A glutamate on one helix of the DUF6894 domain-containing protein from Georhizobium profundi draws in all three CDR loops of the starting nanobody. It belongs to an acidic helical face that lies beside a partly hydrophobic patch of strands. All structures here are models, and calculation rather than experiment decides whether a swap strengthens binding, weakens it or leaves it alone.

Target sequence: MSIPMPRYFFDVIDAAGVHRDQEGQLFPTAQAADDEALIALLDIAREDMPKRRGGSLRIDVRNDQDNSIARKFLEVHQDVIEG

Starting nanobody: DVQLVESGGGLVQAGGSLRVSCAASGRTSSIYVMGWFRQAPGKEREFVAAIRWSSGRTYYADSVKGRFTISRDSAKNTVYLQMNSLKPEDTAVYYCAASGSSRAGLYLSPDSFDYWGQGTQVTVSS

In silico complex, binder last:
């Protein structure tokens, strides 16, 4: 039998809570999974943070042994500056 | 409250091409990702392609990469799936789907999509 491609899990954490990935996705390398986590972080932030005027967003990447192998974090703060 | 209406299905010979479209109406400002799933008789509904509305980033199932192209017309709230080099195994009902979650794209299971069209039949003859 061929050796299966590794599976990686992407947990999303924001102010509303934690979404733990139960299904995962296959990537040929940990680096490929890490790259996807960064892109996904930026996609989600682009769409969510303007509506919330900032906030925090984190994606934790886990391997198939349930070990955390990477974390992507973004935080945007807004100070209102009055004239 | 989002409604999705598919069009453009039909019968086509293997090796041929077909384009399906899906128009969204209602509260379309809440949609982050739109795309296509398909279901062949006796099989589970499977992801085909999706597009992120804000950035235009696309996602494809491995089985269709290089043959299918998803695109959008944001002015019409419409997505298109151009299907080239069609094979008999592409025969299925194609469902338009849309997600109000920015996390769609990272998660492409049917559970990540909130709105569904009624489907359009695509049949590829050998």
């Amino acid at each position: 039998m061929s050796i299966p491609m590794p599976r990686y899990f992407f947990d999303v954490i924001d102010a509303a809570g934690v979404h733990r990935d139960q299904e995962g996705q296959l990537f040929p390398t940990a680096q490929a999974a890490d790259d996807e986590a960064l892109i996904a972080l930026l996609d989600i932030a682009r769409e969510d943070m303007p509506k919330r005027r900032g906030g925090s967003l984190r994606i934790d990447v886990r391997n198939d042994q349930d070990n955390s192998i990477a974390r992507k974090f973004l935080e945007v703060h807004q100070d209102v500056i009055e004239g | 409250d989002v409604q999705l209406v598919e069009s453009g299905g039909g019968l086509v010979q293997a090796g041929g091409s077909l384009r399906v479209s899906c128009a969204a109406s209602g509260r379309t400002s809440s949609i982050y990702v739109m795309g296509w799933f398909r279901q062949a008789p006796g099989k589970e509904r499977e992801f085909v392609a999706a597009i992120r509305w804000s950035s235009g980033r696309t996602y494809y199932a491995d089985s269709v990469k290089g043959r299918f192209t998803i695109s959008r017309d944001s002015a019409k709230n419409t997505v298109y799936l151009q299907m080239n080099s069609l094979k008999p195994e592409d025969t299925a009902v194609y469902y338009c789907a849309a997600s109000g979650s920015s996390r769609a794209g990272l998660y492409l299971s049917p559970d990540s999509f909130d709105y569904w069209g009624q489907g359009t039949q695509v049949t590829v003859s050998s």

Residues are numbered sequentially along each chain, not by an antibody scheme. The central glutamate is target Glu47. Every swap is in the binder, and each trial is built on and compared with the reference, the best design so far.

Trial 1 pairs Tyr32His in CDR1 with Arg103Tyr in CDR3, and is predicted to improve binding. His32 keeps the tyrosine's contacts with target Glu47 and Lys51 and adds a hydrogen bond to Glu47. Tyr103 trades a salt bridge with target Asp14 for a hydrogen bond, while its ring extends the packing from Val12 to His19 and Ile44. An aromatic ring with a polar tip plausibly suits this mixed surface, though either swap could supply the gain. Both enter the reference.

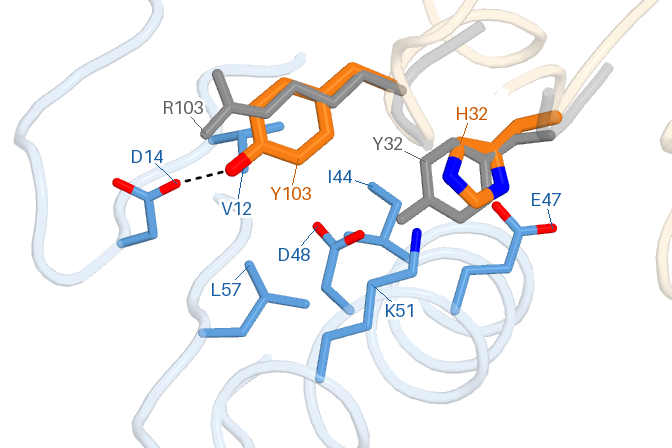
Arg103Tyr and Tyr32His near target Val12, Asp14, Ile44, Glu47 and Lys51, with old side chains gray, new ones orange and target residues blue. In every panel, a dashed line is a polar contact in that particular model; the text follows the consensus of the predictions, so the two can differ.

Trial 2, Ser55Tyr in CDR2 with Ser102Val in CDR3, is strongly disfavored by the calculation. Ser55 only grazes target Asp43, whereas Ser102 rests against Ile44 and Glu47 and hydrogen-bonds to Asp48. Valine cannot make that bond, but the variant has no reliable pose, so the cause is uncertain.

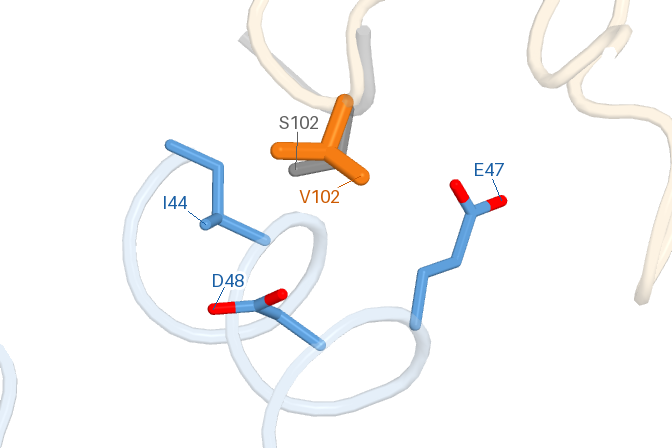
Ser102Val beside target Ile44, Glu47 and Asp48.

In trial 3, Ser55Ala and the CDR3 swap Leu106Val make predicted binding much weaker. Ala55, like serine, just brushes target Asp43. Val106 still meets target Phe10, but loses the leucine's packing on Ala40 and its backbone hydrogen bond to Gln25. Binder Ser54 and Ser109 also lose contacts. The shorter side chain may underfill the space between strand and helix, although it is not tested alone.

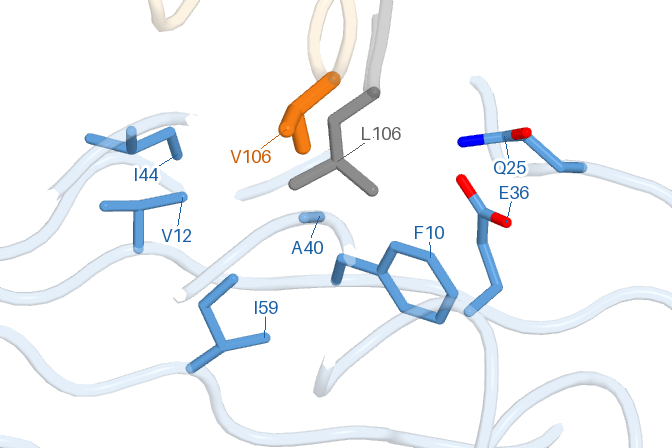
Leu106Val among target Phe10, Gln25, Ala40 and Ile44.

Trial 4 makes Ser102Phe by itself, which is expected to hurt binding badly. No dependable pose emerges. A large ring probably cannot fit where serine tucks against target Ile44 and Glu47, and it offers Asp48 no hydroxyl.

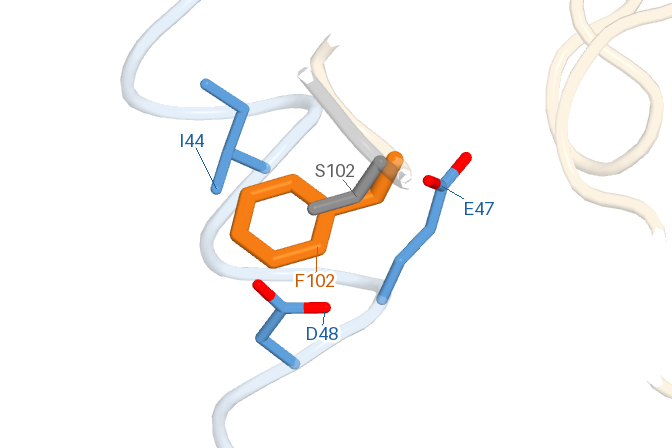
Ser102Phe, laid onto the earlier design's pose, with target Ile44, Glu47 and Asp48.

With Ser109Ala in CDR3, trial 5 leaves predicted binding about the same. The backbone hydrogen bond to target Glu23 gives way to a faint contact, so this link to a target loop seems to matter little. The reference keeps serine.

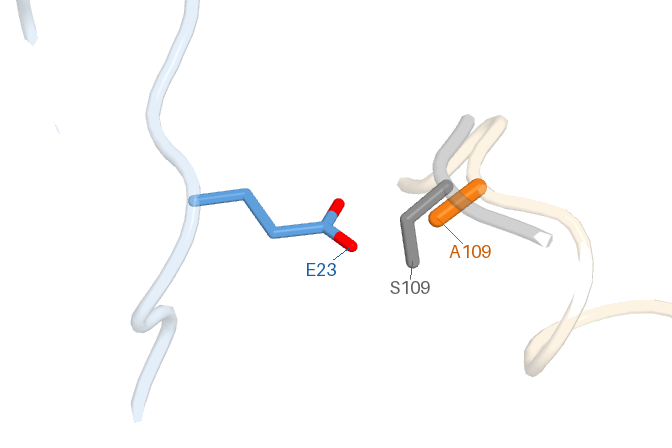
Ser109Ala next to target Glu23.

Trial 6 introduces Ser55Asn, and the variant is predicted to bind more tightly. Where serine hardly reaches target Asp43, the longer asparagine forms a hydrogen bond. Its amide is a natural donor for a carboxylate, which likely explains the gain. Asn55 is carried forward.

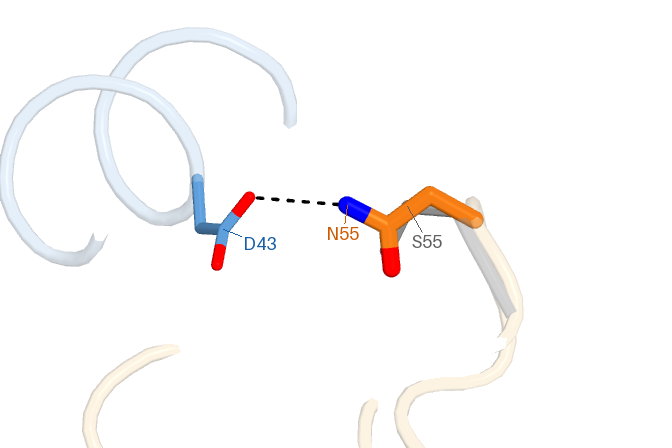
Ser55Asn next to target Asp43.

Trial 7, Tyr107Trp in CDR3, has no clear effect on predicted binding. Tryptophan retains the packing on target Val12, His19 and Asp21 and the hydrogen bond to the Phe10 backbone, but drops those to the Val12 and His19 backbones. Binder Tyr103 and Leu106 gain hydrophobic contacts, while Arg57 loses its salt bridge to target Glu36. These changes may cancel, and the reference is unchanged.

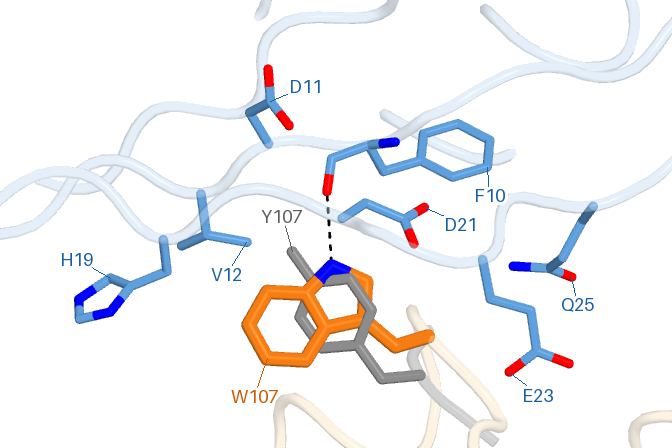
Tyr107Trp against target Phe10, Val12, His19 and Asp21.

Ser102Arg and Leu106Phe, combined in trial 8, are predicted to impair binding severely. The model cannot place this variant with confidence. Arginine might seem a match for target Glu47 and Asp48, but it is far larger than serine, and phenylalanine may crowd the leucine's site at target Phe10 and Ala40. Either could be responsible.

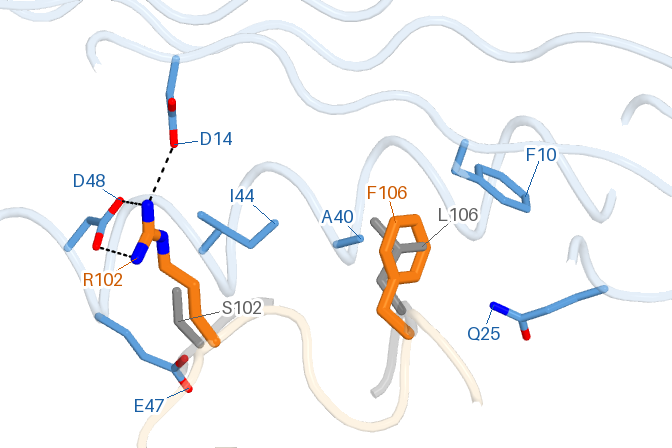
Leu106Phe and Ser102Arg with target Phe10, Ala40, Ile44, Glu47 and Asp48.

For trial 9, His32Asn with Tyr103Arg, predicted binding is far weaker. Asn32 still hydrogen-bonds to target Glu47 but no longer packs on it. The restored Arg103 forms salt bridges with target Asp14 and Asp48 and leaves Val12. Binder Arg52 meanwhile loses Glu47 and pairs with target Glu36. The new polar contacts apparently do not make up for the lost ring packing and the rearranged CDR2.

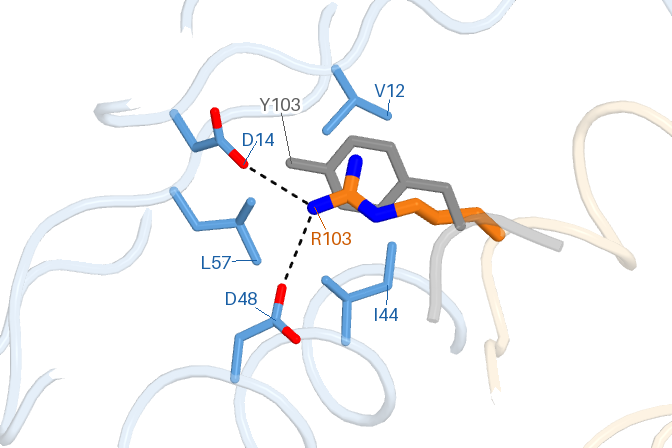
Tyr103Arg among target Val12, Asp14, Ile44 and Asp48.

The calculation heavily disfavors trial 10, which joins Ser54Asn in CDR2 to Ser102Gln. In the reference, both serines lie against target Glu47, with Ser54 hydrogen-bonding to it and Ser102 to Asp48. The variant yields no trustworthy pose. Both amides can donate hydrogen bonds, so their extra bulk is a plausible problem.

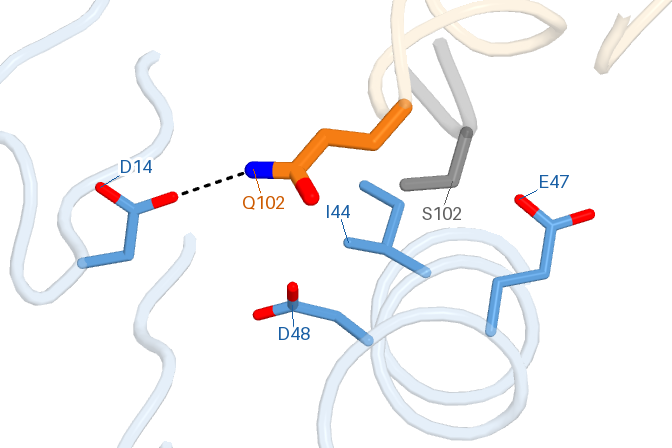
Ser102Gln beside target Ile44, Glu47 and Asp48.

Trial 11 combines Arg52Ala in CDR2 with Tyr103Leu and is expected to hurt binding greatly. Alanine cannot replace the arginine's salt bridges to target Asp43 and Glu47, and leucine lacks the hydroxyl that binds Asp14. Without a credible pose, the two losses cannot be weighed separately.

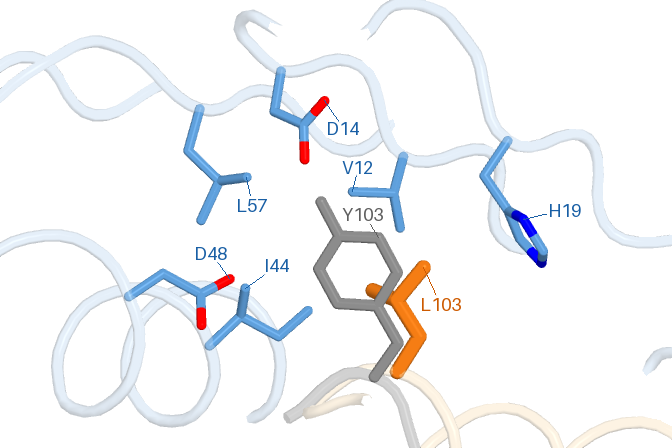
Tyr103Leu near target Val12, Asp14 and Ile44.

In trial 12, Asp111Ser in CDR3 is essentially neutral in the calculation. Neither side chain touches the target consistently, so removing this negative charge seems unimportant even near an acidic surface. Asp111 stays.

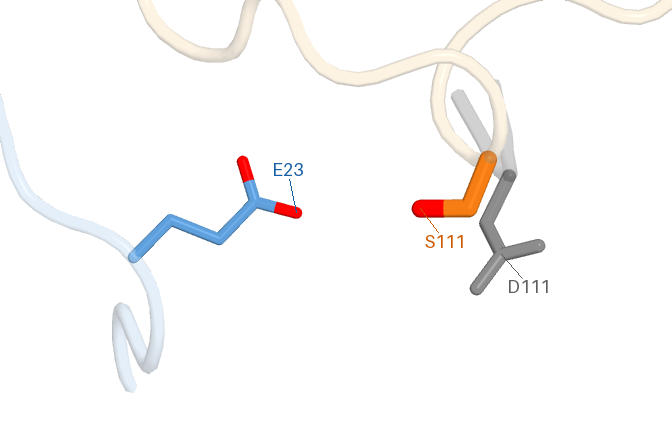
Asp111Ser, shown with target Glu23.

Trial 13, carrying Tyr59Gly in CDR2 and Ser109Arg, is predicted to bind much more weakly. Glycine gives up the tyrosine's marginal contact with target Asp43. Arg109 gains a salt bridge to target Asp21 but loses the backbone hydrogen bond to Glu23, and binder Tyr107 slips off Val12. These modest changes do not readily explain so large a drop, though glycine could also loosen the edge of CDR2.

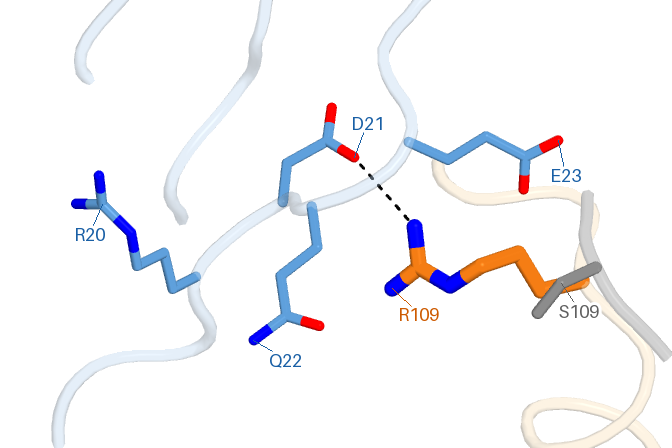
Ser109Arg near target Asp21 and Glu23.

Trial 14 makes Arg52Asn and Ser54Lys, and predicted binding is again far weaker. Asn52 scarcely reaches target Asp43, so both salt bridges vanish. Lys54 loses the serine's hydrogen bond and only skims target Glu47. A positive charge moved along the loop does not appear to replace a well-placed arginine.

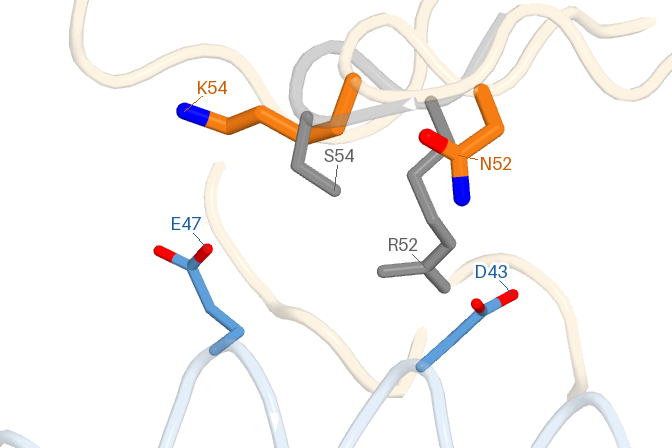
Arg52Asn and Ser54Lys facing target Asp43 and Glu47.

Tyr59Val and the CDR3 swap Leu108Tyr make up trial 15, which is predicted to impair binding sharply. Val59 has no stable contact with the target. Tyr108 leans on target Gln25 but gives up a backbone hydrogen bond to Glu23. The contacts alone do not account for the size of the effect.

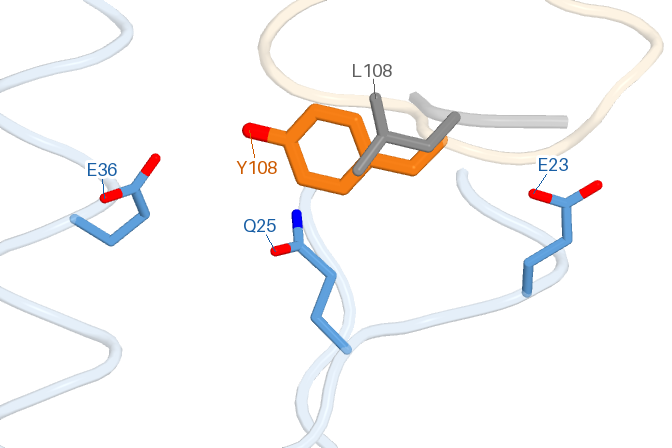
Leu108Tyr near target Glu23, Gln25 and Glu36.

Trial 16 brings together Tyr59Arg and Tyr107Trp, and is favored by the calculation. In place of the tyrosine's slight contact with target Asp43, Arg59 packs on Glu36, forms a salt bridge with it and hydrogen-bonds to Gln25. Trp107 sits as it does in trial 7. Binder Asp62 now touches target Met5, and Tyr103 reaches the target's Leu57 and its own Arg52, a target residue distinct from the binder's Arg52. Because Tyr107Trp alone is neutral, the gain probably comes from Arg59, perhaps with help from the tryptophan. Both swaps are kept.

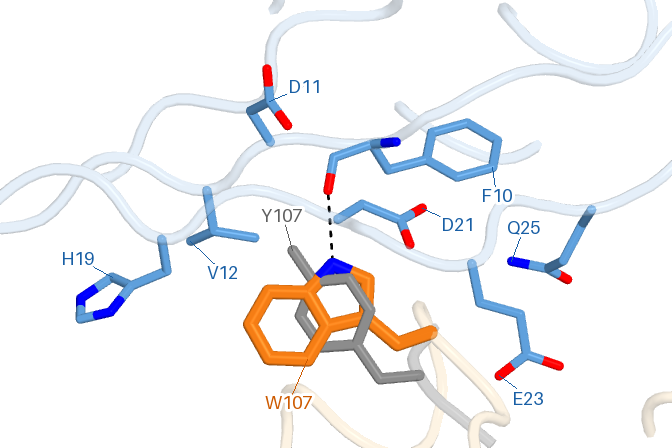
Tyr107Trp with target Phe10, Val12, His19 and Asp21.

This design is the best overall, carrying Tyr32His, Ser55Asn, Tyr59Arg, Arg103Tyr and Tyr107Trp. Its interface is modelled with confidence, and it is predicted to bind far more tightly than the starting nanobody.

Final nanobody: DVQLVESGGGLVQAGGSLRVSCAASGRTSSIHVMGWFRQAPGKEREFVAAIRWSNGRTRYADSVKGRFTISRDSAKNTVYLQMNSLKPEDTAVYYCAASGSSYAGLWLSPDSFDYWGQGTQVTVSS

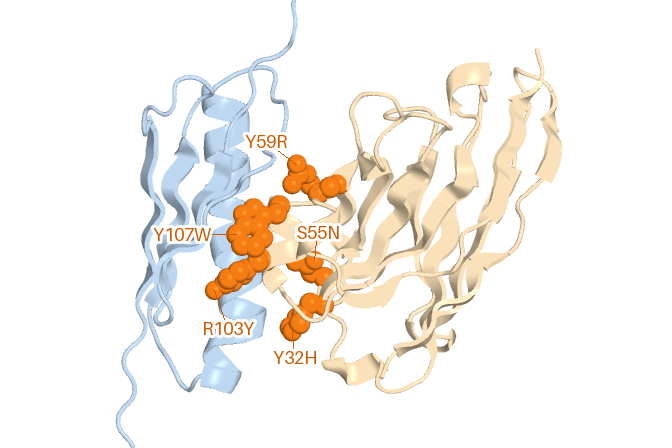
The whole final complex, with the target pale blue, the binder pale orange and side chains that differ from the start as orange spheres.

Against this target, the predictions favor well-placed positive charges and hydrogen-bond donors along the acidic helix. Binder Arg52, Arg57 and Arg59 cover target Glu47, Asp43 and Glu36, supported by His32, Ser54 and Asn55. Binder position 102 appears to need a small polar side chain, since every variant replacing its serine fares far worse. Toward the target's strands, the calculation prefers tyrosine at binder position 103, leucine at 106 and either tyrosine or tryptophan at 107, covering target Phe10, Val12, His19 and Ile44. Alanine at 109 and serine at 111 are tolerated.

The predictions argue most directly against bulk at binder position 102. On the evidence of paired swaps, they also discourage removing binder Arg52, enlarging Ser54, resizing Leu106, placing glycine or valine at 59, and adding positive charge merely because the target is acidic.